Designing an antibody against an Aeromonas YodC family protein

The target is a YodC family protein from Aeromonas, or possibly one domain of it. Its site is a patch of strands and loops that mixes charged and hydrophobic side chains.

Target sequence: MTYSIGDVVYLNSGGPYMTVTYVDALDNELRCKWFFNDQENQGIYPSAAVSLRPEPKNEPANEAGSVKLWD

Starting antibody Fv: VH: QVQLPESGPRLVKPSETLSLTCSVSGESINTIGRSWTWIRQHPGKGLEWIGNINSWLNTNYSPSLKTRLTISIDTSKNQFYLRLNSATAADTAVYYCARRATGYDEDDDLPGVMDVWGQGTTVTVSS VL: DIVMTQSPLSLPVTPGEPASISCRSSQSLLRPNVPTNLDWYLQKPGQSPQLLIYLVSNRFSGVPDRFSGSGSGTYFTLKISRVEAEDVGVYYCMQSQTNTMTFGQGTKVEIK

Predicted structure:
């Protein structure tokens, strides 16, 4: 599995979604970062230990969506 | 400070196994974001990568050597090893161990770089 | 396997003058959304190699600003703006963009 910086992944055993911030092809490792309780966390994991976050569903009103106007 | 002295026999007979030890001091060999590397340099020639092993015990070997090559770690001794079977005169070289550091610095995203090298040890394969 | 070819292999220089070393890879080191792992090492006489430049253009800690790296794809350059006597030695480019690590042949820089 080939990953890129910016991919959103999770450990195959479960846990939070993480953002890939570095890719090491030689050692097949990824640096990942995520926030929990306003704390930045990071880890280095084998590429084989993670999977891509499933893609979010497309919403029917996908332009500047009316559902998100109160954000 | 991290240091990586190499050790092992300086003379190896043809067909025997070339075996070297790299002793890691100044940090645990289990440190995440490290890859422990062997590199050699033939007399009067440039650098040649041999292989590496990381804290997950994943190995990566030079294609030209991999059929004869084993790299391993002993965490209790804080050492990693090079074993090259069926040695020939073509294996005569200076052998270096190096630390390849990848992004576990609290301050920054570290790239995969070989930032610490041993002093090198000369191994001669001769009858 | 990616072959790295350096030019020139021997580079006599006069102190205070610029020097330039090129490194060419047998295939592109560009990968979408992945930095290019192209590094430069210096081996001074009688010493172990030391890192100078990583990721094409970043100077490692303690490396003087007279050293600079550039390039993309298959062609990379190390420049020394004003060579000093302490800069003598053999310079190697090295790629670790794939699951192999390969060095160039080396460029010997010496004072003439």
């Amino acid at each position: 599995m080939t990953y890129s910086i910016g991919d959103v992944v999770y450990l195959n055993s479960g846990g939070p979604y993480m953002t890939v911030t570095y890719v090491d092809a030689l050692d097949n490792e990824l640096r990942c970062k995520w926030f929990f309780n306003d704390q930045e966390n990071q880890g280095i994991y084998p590429s084989a230990a993670v999977s891509l976050r499933p893609e979010p569903k497309n919403e029917p009103a996908n332009e500047a969506g009316s559902v998100k106007l109160w954000d | 400070q991290v240091q990586l002295p190499e050790s092992g026999p300086r003379l190896v007979k043809p067909s025997e196994t070339l075996s070297l030890t790299c002793s890691v001091s100044g940090e645990s060999i289990n440190t995440i974001g490290r890859s422990w590397t062997w590199i050699r340099q033939h007399p009067g020639k440039g650098l040649e990568w041999i292989g590496n092993i990381n804290s997950w015990l994943n190995t990566n070997y030079s294609p030209s050597l991999k059929t004869r090559l084993t790299i391993s770690i002993d965490t209790s001794k804080n050492q990693f090893y090079l074993r090259l079977n069926s040695a020939t005169a073509a294996d005569t070289a200076v052998y270096y161990c190096a630390r390849r550091a990848t992004g576990y610095d609290e301050d920054d995203d570290l790239p995969g770089v070989m930032d610490v090298w041993g002093q090198g040890t000369t191994v001669t394969v001769s009858s | 396997d990616i072959v790295m070819t350096q030019s020139p292999l021997s580079l006599p220089v006069t102190p205070g003058e610029p020097a330039s070393i090129s490194c060419r890879s047998s295939q592109s080191l560009l990968r979408p959304n992945v930095p290019t792992n192209l590094d430069w090492y210096l081996q001074k006489p009688g010493q172990s190699p030391q890192l100078l430049i990583y990721l094409v253009s970043n100077r490692f800690s303690g490396v003087p600003d007279r050293f600079s790296g550039s390039g993309s794809g298959t062609y990379f350059t190390l420049k020394i703006s004003r060579v000093e006597a302490e800069d003598v030695g053999v310079y190697y480019c090295m790629q670790s963009q794939t699951n192999t690590m390969t060095f160039g042949q080396g460029t010997k820089v010496e004072i003439k």

Residues are numbered sequentially along each chain. Antibody residues are marked VH or VL, and all others are the target's. Every structure and outcome here is predicted by a model and may differ from real binding. Each mutant is compared with the parent sequence, the best design so far.

Is there any binding benefit from methionine in place of VH Gly33, leucine in place of VH Asn52, serine in place of VH Trp56 and leucine in place of VL Pro32? VH Asn52 hydrogen-bonds to Asp27 and VH Trp56 rests on Pro46, while the glycine and proline graze Ile44 and Ser4. None: the set is a predicted liability. No reliable pose emerges, and the blame cannot be divided.

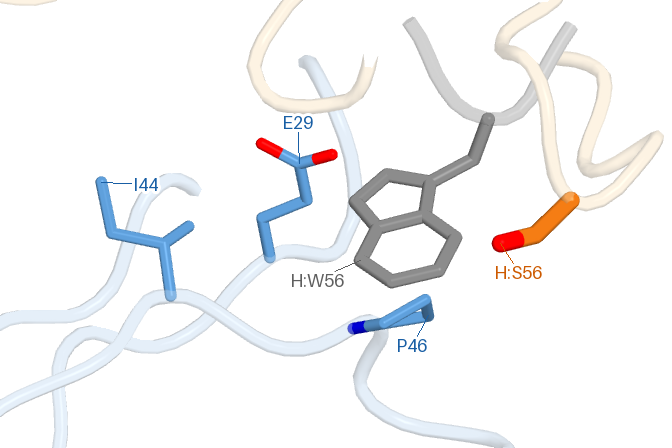
Serine in place of VH Trp56 near Glu29, Ile44 and Pro46, with the old side chain gray, the new one orange and the target blue. Each close-up shows one of several predicted models, with close polar atoms joined by dashes; some don't hold up in repeat predictions, and the text doesn't count them.

Would valine in place of VL Thr98, whose backbone hydrogen-bonds to that of Leu26, make a stronger or weaker candidate? Neither; it looks equivalent in the model. Valine only brushes Ala25 and Leu26, and VH Ile32 leaves Ile44, but VH Trp49 now meets Leu26, perhaps compensating.

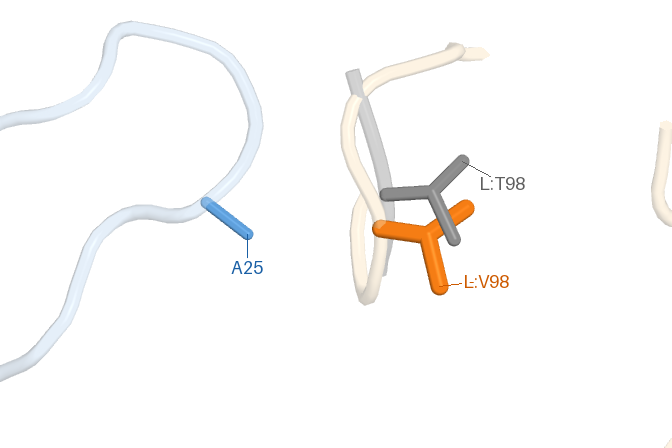
Valine in place of VL Thr98, with Ala25.

The next mutant has arginine in place of VH Asn58, phenylalanine in place of VH Thr102, methionine in place of VL Pro35 and glutamine in place of VL Asn37. In order, the old residues make no steady contact; skim Asp24, Arg31 and Ile44; lean on Ile5; and hydrogen-bond to Tyr22. Is it true that this mutant binds more poorly? No, it is predicted to bind more strongly, and it becomes the parent sequence. The phenylalanine, in CDR-H3, lies against Tyr22, Asp24, Glu29, Leu30, Arg31 and Ile44. Methionine packs against Tyr22, glutamine keeps the hydrogen bond, and arginine grazes Asn28. The ring's broad coverage plausibly helps, though this mutant cannot separate the four.

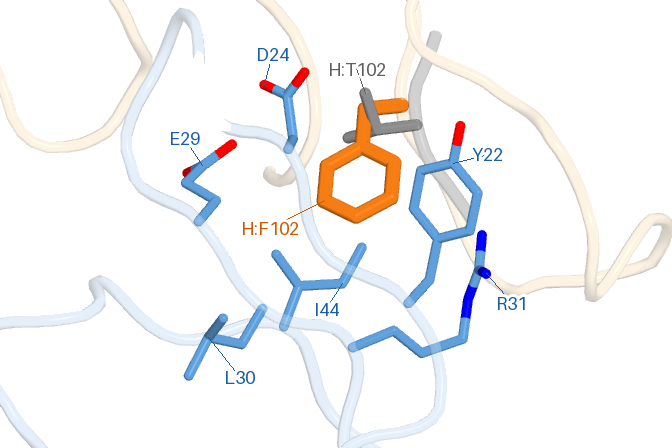
Phenylalanine in place of VH Thr102, with Tyr22, Asp24, Glu29, Leu30, Arg31 and Ile44.

VH Tyr104 covers Gln42 and Ile44, and its backbone hydrogen-bonds to Gln42. How does glycine in its place alter the interaction? The predicted interaction is essentially unaltered. Glycine makes no lasting contact, and VH Gly103 loses its backbone bond to Arg31, so this stretch of CDR-H3 probably contributes little.

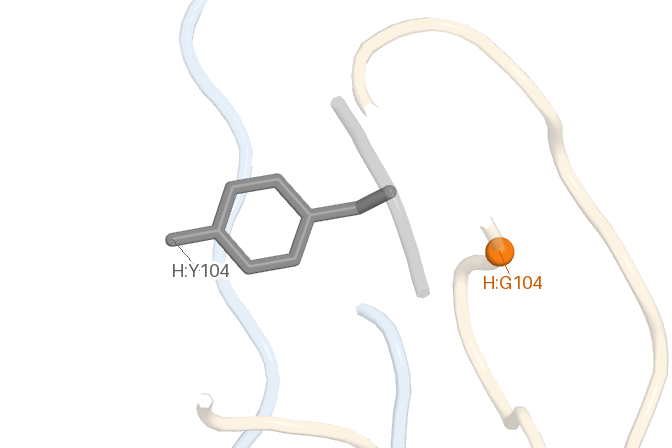
Glycine in place of VH Tyr104, with the old binder laid onto the new pose and no target residue close enough to draw.

Is tyrosine in place of VH Asp109, which now only brushes Arg31, an improvement? No, it is computed to be on par. Tyrosine packs against Tyr22 and Arg31 and hydrogen-bonds to the latter, while the VH Pro111 backbone bonds to Tyr22. These extra contacts bring no evident gain.

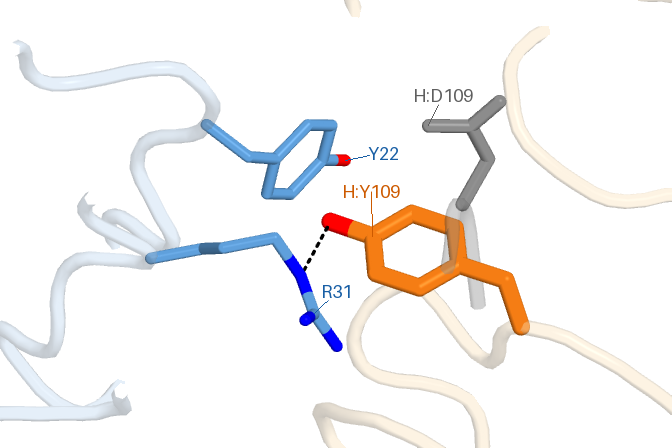
Tyrosine in place of VH Asp109, with Tyr22 and Arg31.

Does binding benefit from tyrosine in place of VH Phe102, aspartate in place of VH Tyr104, threonine in place of VH Asp109 and phenylalanine in place of VL Leu55? The two old rings span Tyr22 to Ile44 and cover Gln42, while the aspartate and leucine skim Arg31 and Tyr22. No, the model treats the combination as a liability and finds no dependable pose. The added hydroxyl at VH 102 may fit poorly, but it is never tested alone.

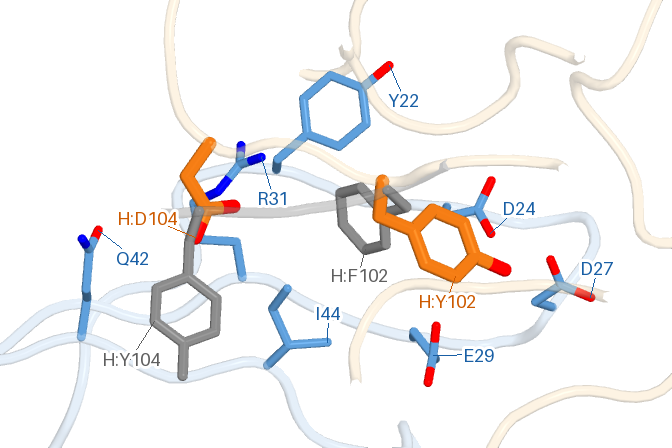
Tyrosine in place of VH Phe102 and aspartate in place of VH Tyr104, laid onto the earlier pose, with Tyr22, Asp24, Arg31, Gln42 and Ile44.

Would alanine in place of both VH Gly103 and VH Asp109, with phenylalanine in place of both VH Tyr104 and VL Met101, be stronger or weaker? The first two meet Arg31, the tyrosine covers Gln42 and Ile44, and the methionine sits on Leu26. Far weaker, the prediction suggests, with no trustworthy pose. Since VH 104 and 109 tolerate other changes, suspicion falls loosely on the remaining two.

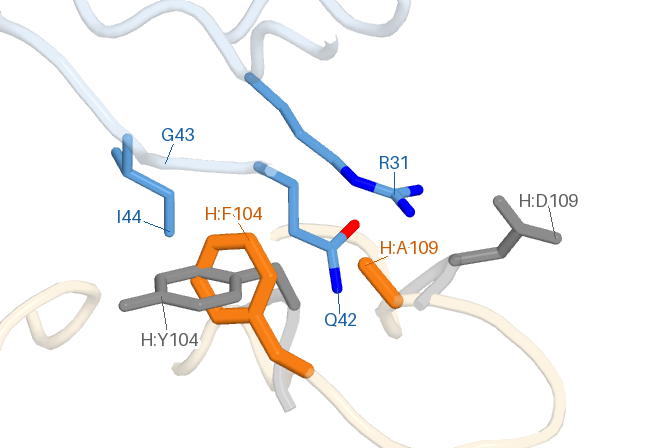
Phenylalanine in place of VH Tyr104 and alanine in place of VH Asp109, with Arg31, Gln42, Gly43 and Ile44.

VL Leu55, in CDR-L2, hardly reaches Tyr22. Is it true that aspartate in its place binds more poorly? No, predicted binding is stronger, and the substitution is kept. Aspartate packs against Tyr22 and hydrogen-bonds to it, likely because a carboxylate suits the tyrosine hydroxyl. VL Gln37 switches its bond from Tyr22 to the Ala25 backbone, and VL Val34 settles on Val23.

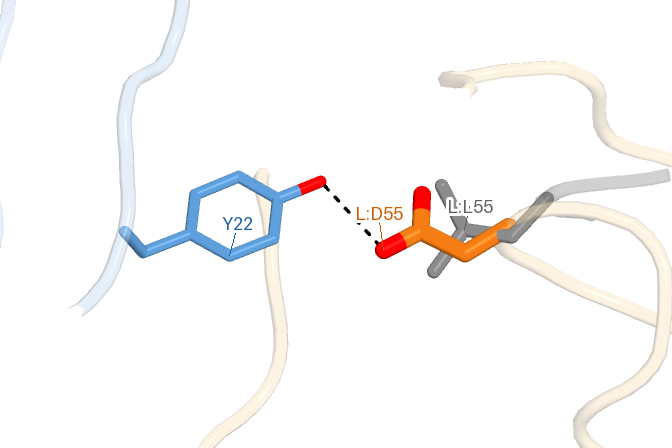
Aspartate in place of VL Leu55, with Tyr22.

What does valine in place of VH Phe102, with its spread from Tyr22 to Ile44, do to the interaction? The modelled interaction is diminished. Valine packs only against Asp24. It is hydrophobic too, so the ring's size and flat face seem to be what matter.

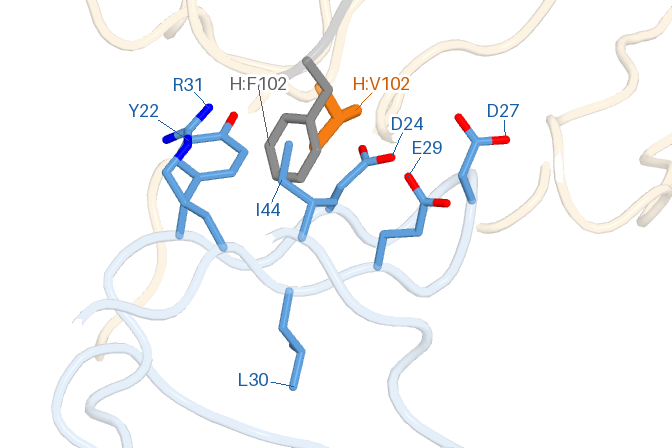
Valine in place of VH Phe102, with Tyr22, Asp24, Glu29, Leu30, Arg31 and Ile44.

Consider leucine in place of VH Arg100, asparagine in place of VH Phe102, and phenylalanine in place of both VH Leu110 and VL Asn99. The arginine forms salt bridges with Asp24 and Asp27, the old ring covers its broad patch, the leucine backbone bonds to Arg31, and the old asparagine skims Ala25 and Leu26. Is this an improvement? No, it is a large predicted step backward, with no credible pose. Losing both the salt bridges and the ring is a likely cause.

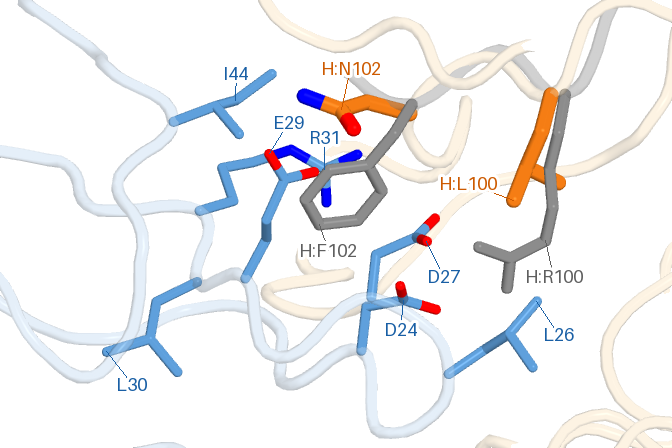
Asparagine in place of VH Phe102 and leucine in place of VH Arg100, laid onto the earlier pose, with Asp24, Leu26, Asp27, Arg31 and Ile44.

Is there any benefit from proline in place of VH Gly112, which has no steady contact? Yes, a predicted benefit, and it joins the parent sequence. Proline nestles against Tyr22 and Asp24. Its ring adds surface and may also stiffen CDR-H3 in a useful shape.

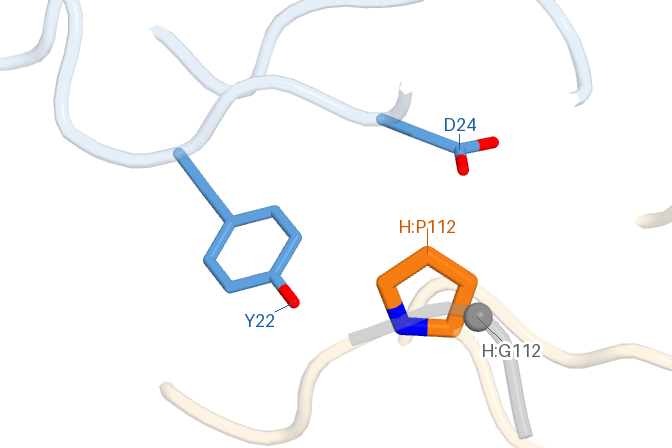
Proline in place of VH Gly112, with Tyr22 and Asp24.

Would methionine in place of VL Thr98, backbone partner of Leu26, be stronger or weaker? Neither, by the model's estimate. Methionine just grazes Ala25, and VH Phe102 loses Asp24. However, VL Ser96 takes over the Leu26 bond, VL Arg31 bonds to the Val23 backbone and VL Val34 meets Ser4. As with valine, neighbors appear to compensate.

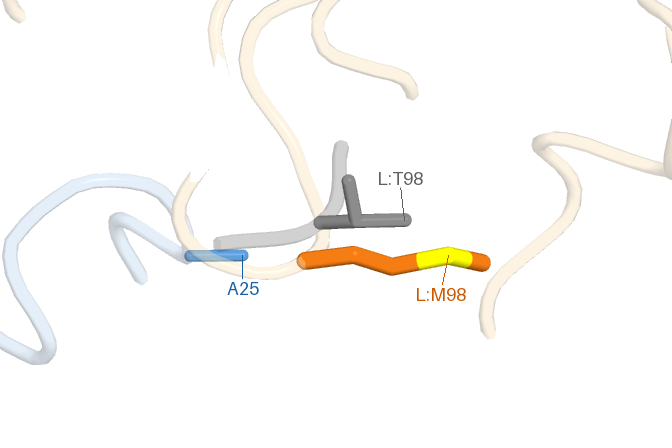
Methionine in place of VL Thr98, with Ala25.

VH Trp56 rests on Pro46 and now also hydrogen-bonds to Glu29. Is it true that isoleucine in its place binds more poorly? No, predicted binding is comparable. Isoleucine keeps the Pro46 contact without the bond, suggesting that hydrophobic cover is enough.

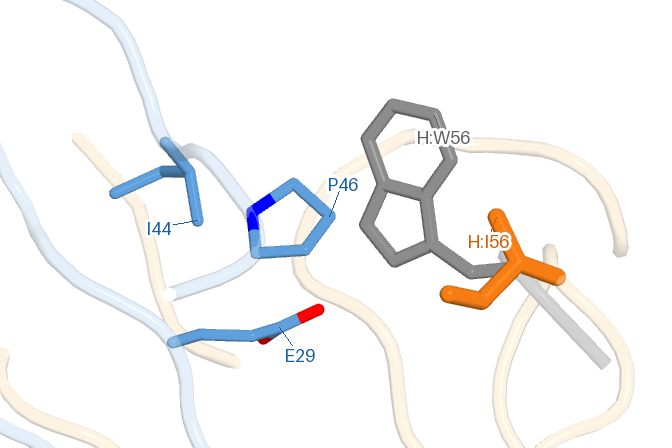
Isoleucine in place of VH Trp56, with Glu29, Ile44 and Pro46.

How is the interaction altered by glutamate in place of VH Gly33, histidine in place of VH Asn60, glycine in place of VL Ser96 and aspartate in place of VL Asn99? VH Gly33 skims Ile44, VH Asn60 bonds to Asp27 and the Leu26 backbone, and the VL pair brush Ala25 and Leu26. It is predicted to be diminished. Glutamate reaches Ile44, histidine holds Leu26, and the VL contacts stay faint, but both VH 52 and VH 60 lose their bonds to Asp27. That loss, or added negative charge near an acidic patch, could be responsible.

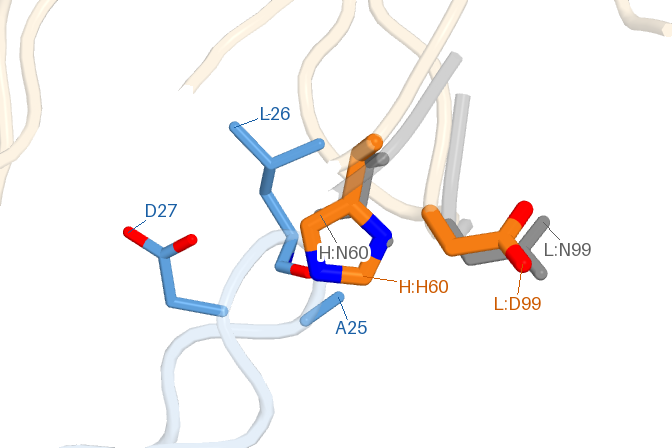
Histidine in place of VH Asn60 and aspartate in place of VL Asn99, with Ala25, Leu26 and Asp27.

Is phenylalanine in place of VH Gly33, the CDR-H1 residue skimming Ile44, an improvement? No, it is a computed step backward. The ring packs against Ile44, but VH Asn60 loses its bond to Asp27. Bulk here may shift the fit, consistent with the earlier mutants carrying methionine or glutamate.

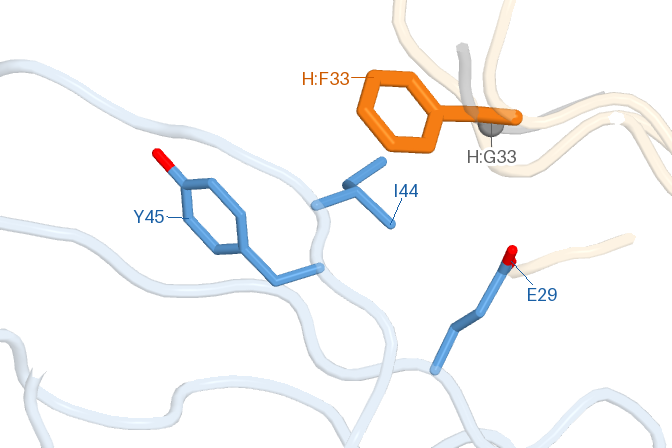
Phenylalanine in place of VH Gly33, with Glu29, Ile44 and Tyr45.

Does anything come of methionine in place of VH Arg100, valine in place of VH Asp108, aspartate in place of VH Leu110 and tyrosine in place of VL Gln97? The arginine bridges Asp24 and Asp27, VH Asp108 grazes Arg31 and Gln42, the leucine backbone bonds to Arg31, and the glutamine brushes Ala25. No benefit: this is a severe predicted liability, without a reliable pose. Uncharged methionine cannot replace the salt bridges, though other substitutions may share the blame.

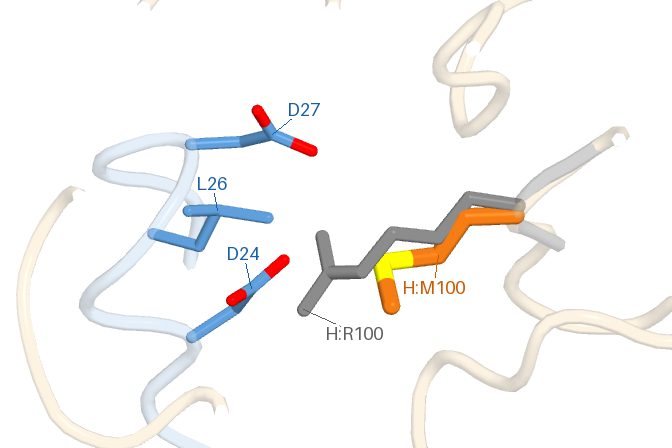
Methionine in place of VH Arg100, with Asp24, Leu26 and Asp27.

VH Asp109 now forms a salt bridge with Lys33 and a backbone bond to Arg31. Would asparagine in its place be stronger or weaker? Neither; the prediction is about level. Asparagine merely skims Arg31, Lys33 and Gln42, so the charge seems dispensable, as the tyrosine mutant also suggests.

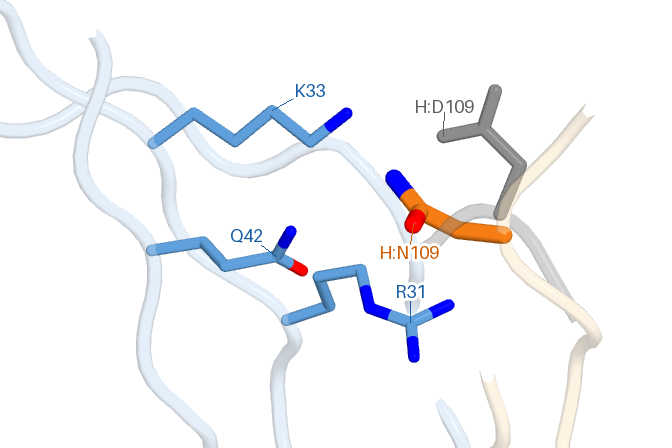
Asparagine in place of VH Asp109, with Arg31, Lys33 and Gln42.

The best design carries VH Arg58, Phe102 and Pro112 with VL Met35, Gln37 and Asp55. It is predicted to be far better than the start, with a moderately confident interface.

Final sequence: VH: QVQLPESGPRLVKPSETLSLTCSVSGESINTIGRSWTWIRQHPGKGLEWIGNINSWLRTNYSPSLKTRLTISIDTSKNQFYLRLNSATAADTAVYYCARRAFGYDEDDDLPPVMDVWGQGTTVTVSS VL: DIVMTQSPLSLPVTPGEPASISCRSSQSLLRPNVMTQLDWYLQKPGQSPQLLIYDVSNRFSGVPDRFSGSGSGTYFTLKISRVEAEDVGVYYCMQSQTNTMTFGQGTKVEIK

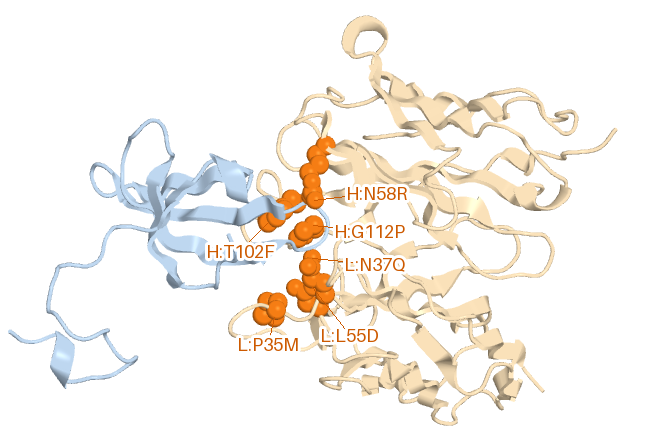
The final complex, with the target pale blue, the binder pale orange and the changed side chains as orange spheres.

The predictions favor a large, flat ring at VH 102, covering the surface between Tyr22, Arg31 and Ile44. They also favor surrounding Tyr22, with proline at VH 112 for packing and aspartate at VL 55 for a hydrogen bond. The acidic Asp24 and Asp27 appear to want VH Arg100, with VH Ser35, Asn52 and Asn60 supplying hydrogen bonds to Asp27, although none of these is tested alone. VH 104, VH 109 and VL 98 tolerate change, and either hydrophobic side chain tested singly at VH 56, tryptophan or isoleucine, serves against Pro46. The predictions argue against bulk at VH 33, a small residue at VH 102, and combinations that strip Asp27 of its partners.